The site considered here poses a mixed chemical problem: a binder must suit a surface where acidic side chains, a few arginines and exposed backbone lie beside aromatic and aliphatic residues, and must compensate for the water it displaces from the polar groups. The target is a C-type lysozyme inhibitor domain-containing protein from Halieaceae, and the binder is a nanobody. All structures and effects on binding are computed estimates, not measurements.

Target sequence: MKRTLLLLLAISIAACATGTDPAVTASAIDDFQPDARPTAKTMVYECDDAEFITRVGPGEMALWFEDRYLILSQVRAASGTKYQEGDVVFWSKGDQVIFSAAGVRYANCQINHVRAPWEDARRRGVDFRAVGNEPGWHLEVRGDQHLLFVGDYGATKIMFSNVHTTEDREQLHYLSQDDDNSINVTVIESACIDTMKGDQFPYNVQVQLNDRNYQGCGRTLDHPWE

Starting nanobody: EVQLVESGGGLVQAGGSLGLSCSASGLTSPISSSGWYRQAPGKQREFVARILGSRLKEYADTVKGRFTISRDNAKNTVYLQMNSLKPEDTAVYYCSSRDSLGNDYWGQGTLVTVSS

The two are predicted to dock like this:
Amino acid sequence: MKRTLLLLLAISIAACATGTDPAVTASAIDDFQPDARPTAKTMVYECDDAEFITRVGPGEMALWFEDRYLILSQVRAASGTKYQEGDVVFWSKGDQVIFSAAGVRYANCQINHVRAPWEDARRRGVDFRAVGNEPGWHLEVRGDQHLLFVGDYGATKIMFSNVHTTEDREQLHYLSQDDDNSINVTVIESACIDTMKGDQFPYNVQVQLNDRNYQGCGRTLDHPWE
Amino acid sequence: EVQLVESGGGLVQAGGSLGLSCSASGLTSPISSSGWYRQAPGKQREFVARILGSRLKEYADTVKGRFTISRDNAKNTVYLQMNSLKPEDTAVYYCSSRDSLGNDYWGQGTLVTVSS
């Protein structure tokens, strides 16, 4: 069990590429600051007969494929960006992706842009994520202590570190304030359909940020495998 | 050192019920979320249920309506009540928990066998 924590820290360090062991908890907090990690990017690739997920850092790519976790090193390429470890090759040229593993070349790999923010949040240790439209916003909660709100199509970004959680009958509330902002998030167990994409979510989410109100849908996220 | 210990696994006939529990010991920070996963022989490990806090519960479609996750915060114990069991529920069941600092913990698993 103690070694499980070290393995998870090693995976997190490898995925982030910039963290250190003493800074794993600090790196986890820094992952909630959108501008602290300018180049880490999670992508979801769907191919004819397979899917894989990548997270790019400096000179490396973390790859999740068929319940395996691999780190690929960036290698020289005549064009585009290429990563390789043994017989596992990822090579992107614009929108074209070439992926092969164990002697198999996977066809028609395309990015799923809808899933990527959710898979990225899961790998950053987010426990609950909510999204809304008109205006576009999202919210992420990590642990009992951290709440990120991004609103107005990205123009508003506020991190709350002092979050109070209460539960009342069929609702959960996240409450926080700092010198400039206060937020009240209400999570209601009720089926919610994201009108832009038609996806069904188990929770309706209401956000009061100062005097402004936002409405949307949310769900909990899986723990990453060790 | 933190340990998660599953209990309650065993053999049960189809249509029966079984309750699993997962107790955490050695914690230095509170548990913020917990979940159950399962792995059948020759299959990939799959999500079964998770709970955030004590109220936000989500289930895999294959178990929704039959399984219930719950948590006793005072005992740092998460439960999985499994009803209307089917042979395809046969698997090793793993619990997981995440503390408020973001550390993940896993149990060693408990075998559930559902006979027809």

Numbering is sequential along each chain and follows no antibody scheme. In the starting model, the nanobody's CDR2 lies against target Phe128, Tyr203 and Thr220, CDR3 reaches target Asp127 and His223, and the framework meets target Trp225. Each candidate is made from and compared with the running best, initially this design.

In the computational screen, R50K/R98K/Y105L is predicted to weaken binding. Beforehand, binder Arg50 hydrogen-bonds to target Thr220 and pairs with Asp222, binder Arg98 pairs with target Asp127, and binder Tyr105 has no stable contact. Lysine keeps the charge of arginine but lacks its broad hydrogen-bonding group, which may matter here. The mutant cannot be placed reliably on the target, however, and the loss cannot be assigned to one mutation.

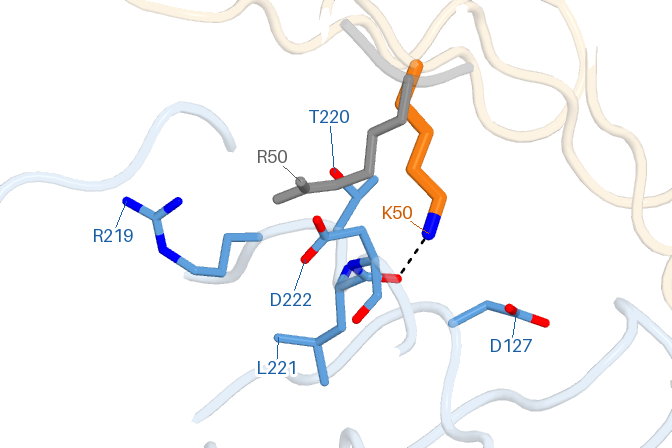
R50K near target Asp127, Thr220 and Asp222, with the old side chain gray, the new one orange and target residues blue. Each close-up shows one of several predicted models, with close polar atoms joined by dashes; the text follows the consensus of the predictions, so the two can differ.

Once R98K/L101S/D104H is in the sequence, affinity is expected to be higher. Binder Lys98 keeps the salt bridge to target Asp127 and the hydrogen bond to the Gly125 backbone, but releases His223. Binder His104 packs against target His223, to which the aspartate was hydrogen-bonded, while position 101 has no persistent contact in either form. Removing a carboxylate near an acidic surface may help, although no mutation is isolated. All three are carried forward.

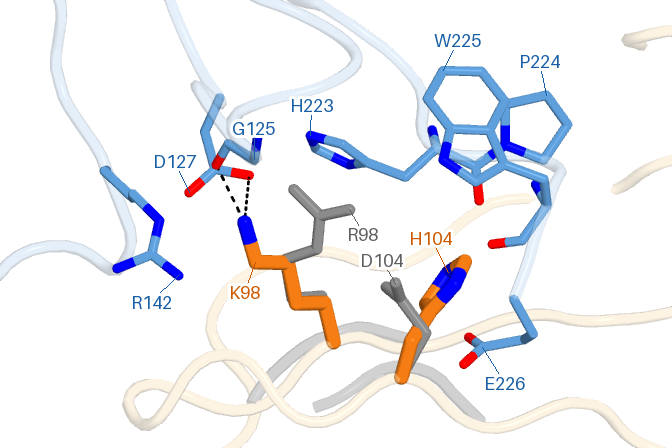
R98K and D104H with target Gly125, Asp127, His223 and Pro224.

For S33N, predicted affinity is up. Binder Ser33 only grazes target Asp127, whereas the asparagine hydrogen-bonds to it and to the Leu221 backbone, and rests against Asp222. Binder Lys98 also gains a salt bridge to target Asp222, as binder Tyr37 loses its hydrogen bond to that residue. The longer amide apparently reaches polar partners that serine cannot, and the mutation joins the running best.

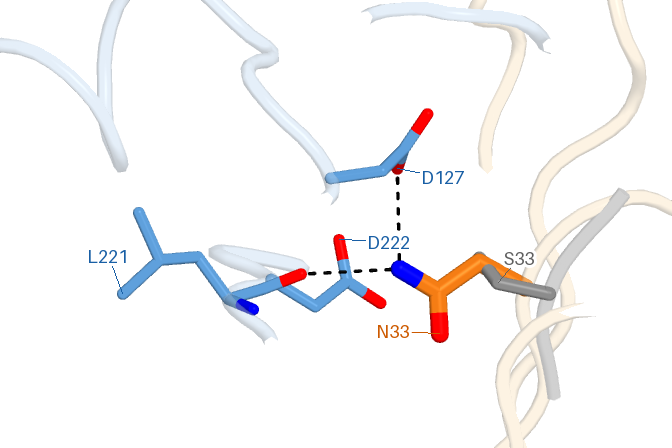
S33N with target Asp127, Leu221 and Asp222.

Introducing N33S/S54G/E58S greatly decreases modelled affinity. In the running best, binder Ser54 hydrogen-bonds to target Glu167, and binder Glu58 lies against target Pro202 and Tyr203 while bonding to Thr220. The mutant adopts a different pose, in which binder Ser33 bonds to target Glu189, binder Ser58 bonds to target Tyr174, and the glycine has no lasting contact. The combined loss of polar anchors probably leaves the original orientation poorly supported.

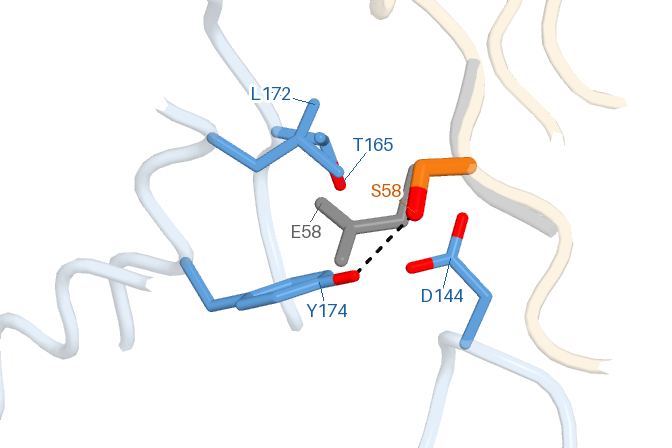
E58S with target Leu172 and Tyr174, the old binder superimposed on the new pose.

Screened alone, E58H is predicted to weaken binding severely. Binder Glu58 hydrogen-bonds to both the side chain and backbone of target Thr220, an arrangement well suited to a carboxylate. An imidazole presumably cannot reproduce it, though the mutant complex is too uncertain to show what the histidine does.

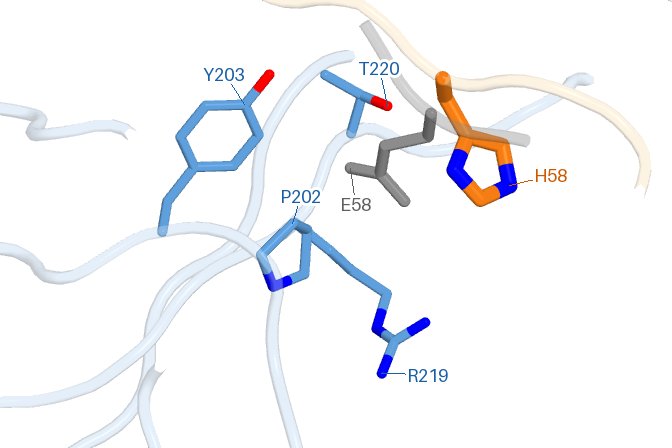
E58H with target Pro202, Tyr203, Arg219 and Thr220.

With N33R/R55Q/E58T in place, expected affinity is far lower. The mutations replace binder Asn33 and Glu58, along with binder Arg55, which bonds to the backbone of target Arg169 and touches Glu170. No dependable pose emerges. Losing the glutamate could be sufficient, given E58H, but the other mutations may contribute.

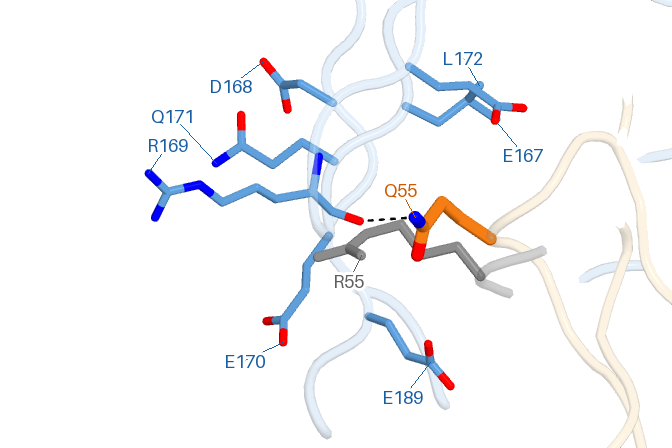
R55Q with target Glu167, Arg169, Glu170 and Leu172.

For R50V/L56V/S100T, computed affinity is sharply down. Binder Val50 still touches target Thr220 but cannot make the arginine's hydrogen bonds. Binder Val56 keeps the leucine's contacts with target Phe128, Leu172, Val187 and Tyr203, yet no longer reaches Thr220. Binder Thr100 meets target Asp144, where the serine only skimmed neighbouring residues. The pose shifts, and binder Asn33 and Lys98 lose their contacts with target Asp222, so the cost may be spread across the interface.

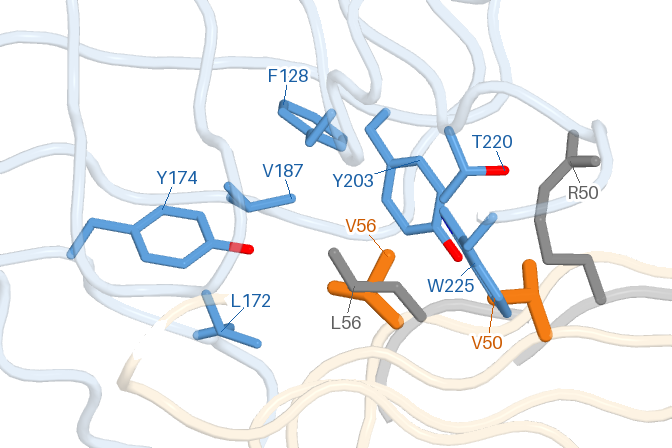
L56V and R50V with target Phe128, Leu172, Val187, Tyr203 and Thr220.

Introducing R50S by itself greatly reduces predicted affinity. The serine scarcely reaches target Thr220, the pose moves, and binder Lys98 and His104 lose their bonds to target Asp222. Although binder Arg50 sits near the like charge of target Arg122, its hydrogen bonds to Thr220 and packing against Leu221 appear to outweigh any repulsion.

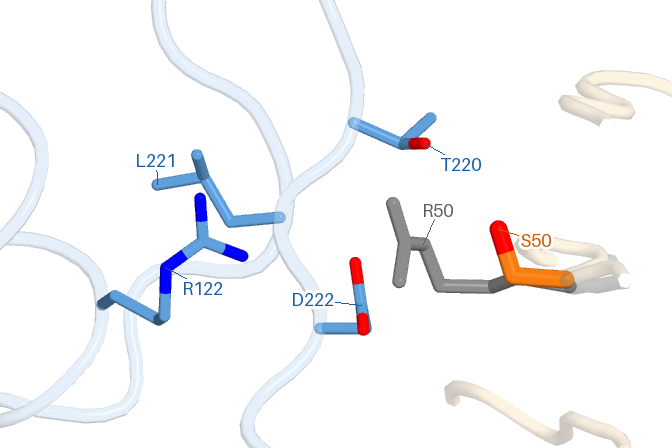
R50S with target Arg122, Thr220, Leu221 and Asp222.

The screen predicts weaker binding for S96A. Binder Ser96 makes only marginal contact with target Pro224, and the alanine makes none consistently, so direct contacts explain little. Elsewhere, the salt bridge to target Asp222 passes from binder Lys98 to Arg50, and binder Asn33 and Tyr37 lose some packing. The hydroxyl may help to position its neighbours.

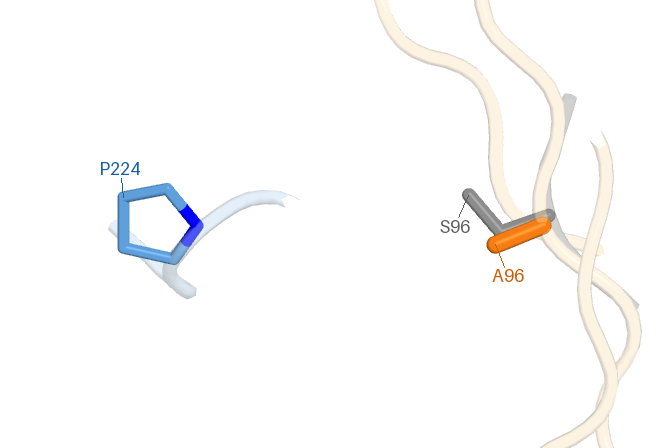
S96A with target Pro224.

Once S54L is present, affinity is expected to be lower. The side-chain hydrogen bond from binder Ser54 to target Glu167 gives way to one from the backbone. New contacts appear elsewhere, including a backbone bond from binder Arg55 to the same glutamate, but binder Asn33 and Lys98 disengage from target Asp222. A small hydroxyl plausibly suits the neighbouring carboxylate better than a bulky hydrocarbon does.

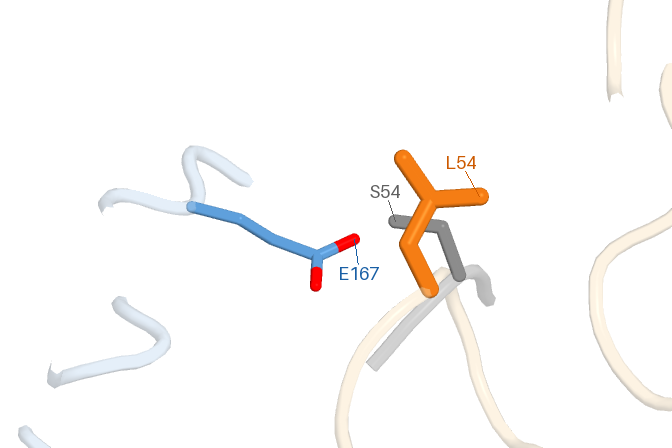
S54L with target Glu167.

For N33H, modelled affinity is down. The histidine hydrogen-bonds to target Asp127 and Asp222, but lacks the asparagine's bond to the Leu221 backbone. Target Asp222 also gains a bond from binder Tyr37 and loses its salt bridge with binder Lys98. Since serine at this position likewise lacks the backbone bond and the lysine's bridge, these may underlie the preference for asparagine.

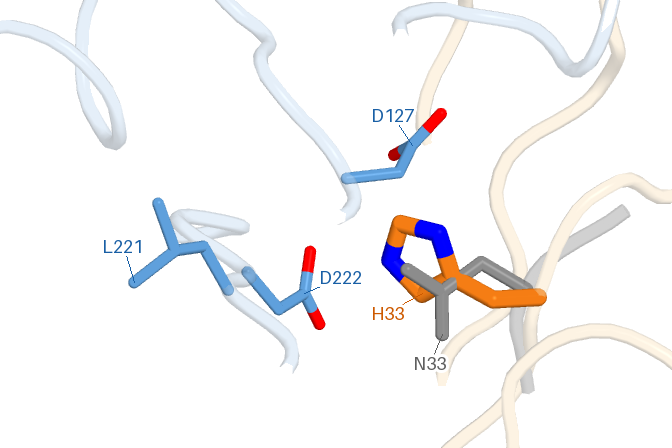
N33H with target Asp127, Leu221 and Asp222.

Introducing L56S causes a large fall in predicted affinity. Binder Leu56 sits in the largely nonpolar patch formed by target Phe128, Leu172, Val187, Tyr203 and Thr220. Serine is probably too small and polar to cover this surface, and the model finds no trustworthy placement for the mutant.

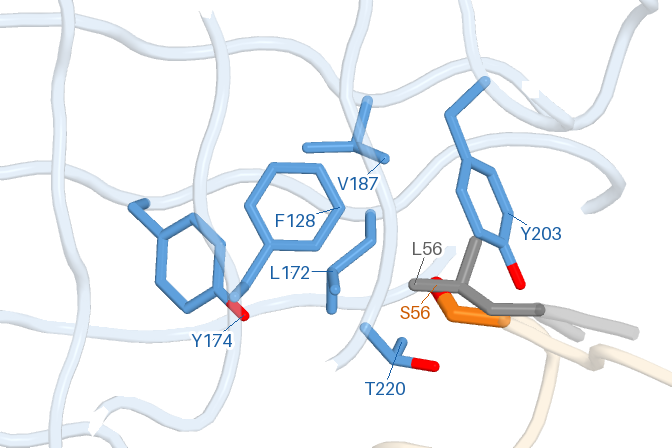
L56S with target Phe128, Leu172, Val187, Tyr203 and Thr220.

In the screen, S32V/N33S/H104D is predicted to weaken binding greatly. Binder Val32 gains packing against target Gly143, but binder Ser33 retains only a glancing contact with target Asp127. Binder His104, which in the running best bonds to target Asp222 and lies against Pro224, becomes an aspartate that hardly meets His223. The bridge from binder Lys98 to target Asp222 also disappears. Lost hydrogen bonds and added negative charge near that acid are plausible causes.

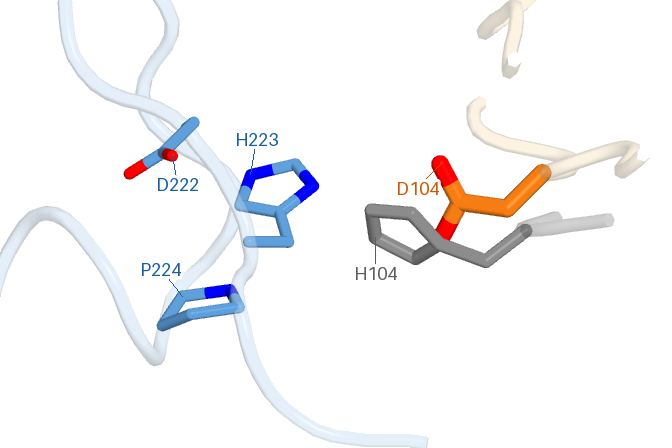
H104D with target Asp222, His223 and Pro224.

With S32V alone in the sequence, expected affinity is higher. Binder Ser32 merely brushes target Asp127 and Asp144, whereas the valine packs against Gly143 and Asp144, suggesting a closer fit to this loop. The previous candidate's loss therefore probably arises from its other mutations. S32V is retained.

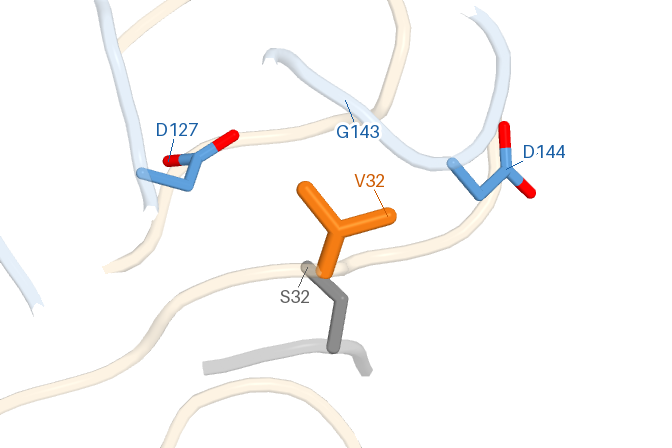
S32V with target Asp127, Gly143 and Asp144.

The best design overall carries S32V/S33N/R98K/L101S/D104H. It is predicted to bind far better than the starting nanobody, and its interface is modelled with confidence.

Final sequence: EVQLVESGGGLVQAGGSLGLSCSASGLTSPIVNSGWYRQAPGKQREFVARILGSRLKEYADTVKGRFTISRDNAKNTVYLQMNSLKPEDTAVYYCSSKDSSGNHYWGQGTLVTVSS

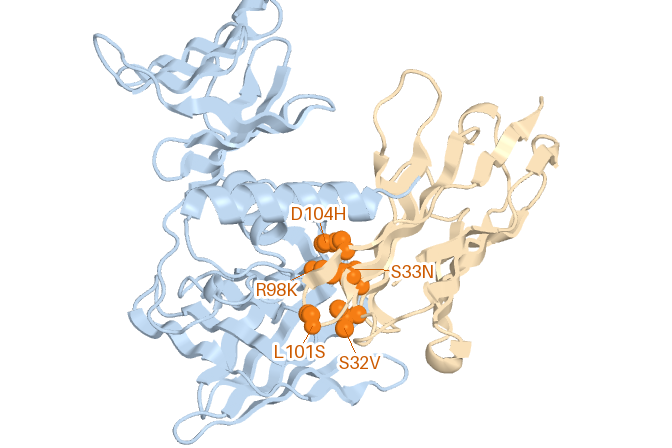
The whole final complex, with the target pale blue, the binder pale orange and side chains that differ from the start as orange spheres.

The predictions favor a binder whose CDR2 combines a hydrophobic anchor with well-placed polar groups: Leu56 on the patch around target Phe128 and Tyr203, and binder Arg50 and Glu58 hydrogen-bonded to target Thr220. The single replacement tried at each of these positions carries a large predicted cost. Around this core, the preferred binder residues are a compact nonpolar Val32 against target Gly143 and Asp144, an amide at 33 linking target Asp127 to the Leu221 backbone, and small hydroxyl side chains at 54 and 96. Binder Lys98 and His104 complement the acidic region around target Asp222, though neither is tested alone, and the unmutated framework residues Tyr37, Arg45 and Trp106 cover target Trp225. The predictions argue against shortening the CDR2 anchors, placing histidine at binder position 33 or 58, putting a bulky hydrophobic residue at 54 and, less certainly, restoring an acid at 104.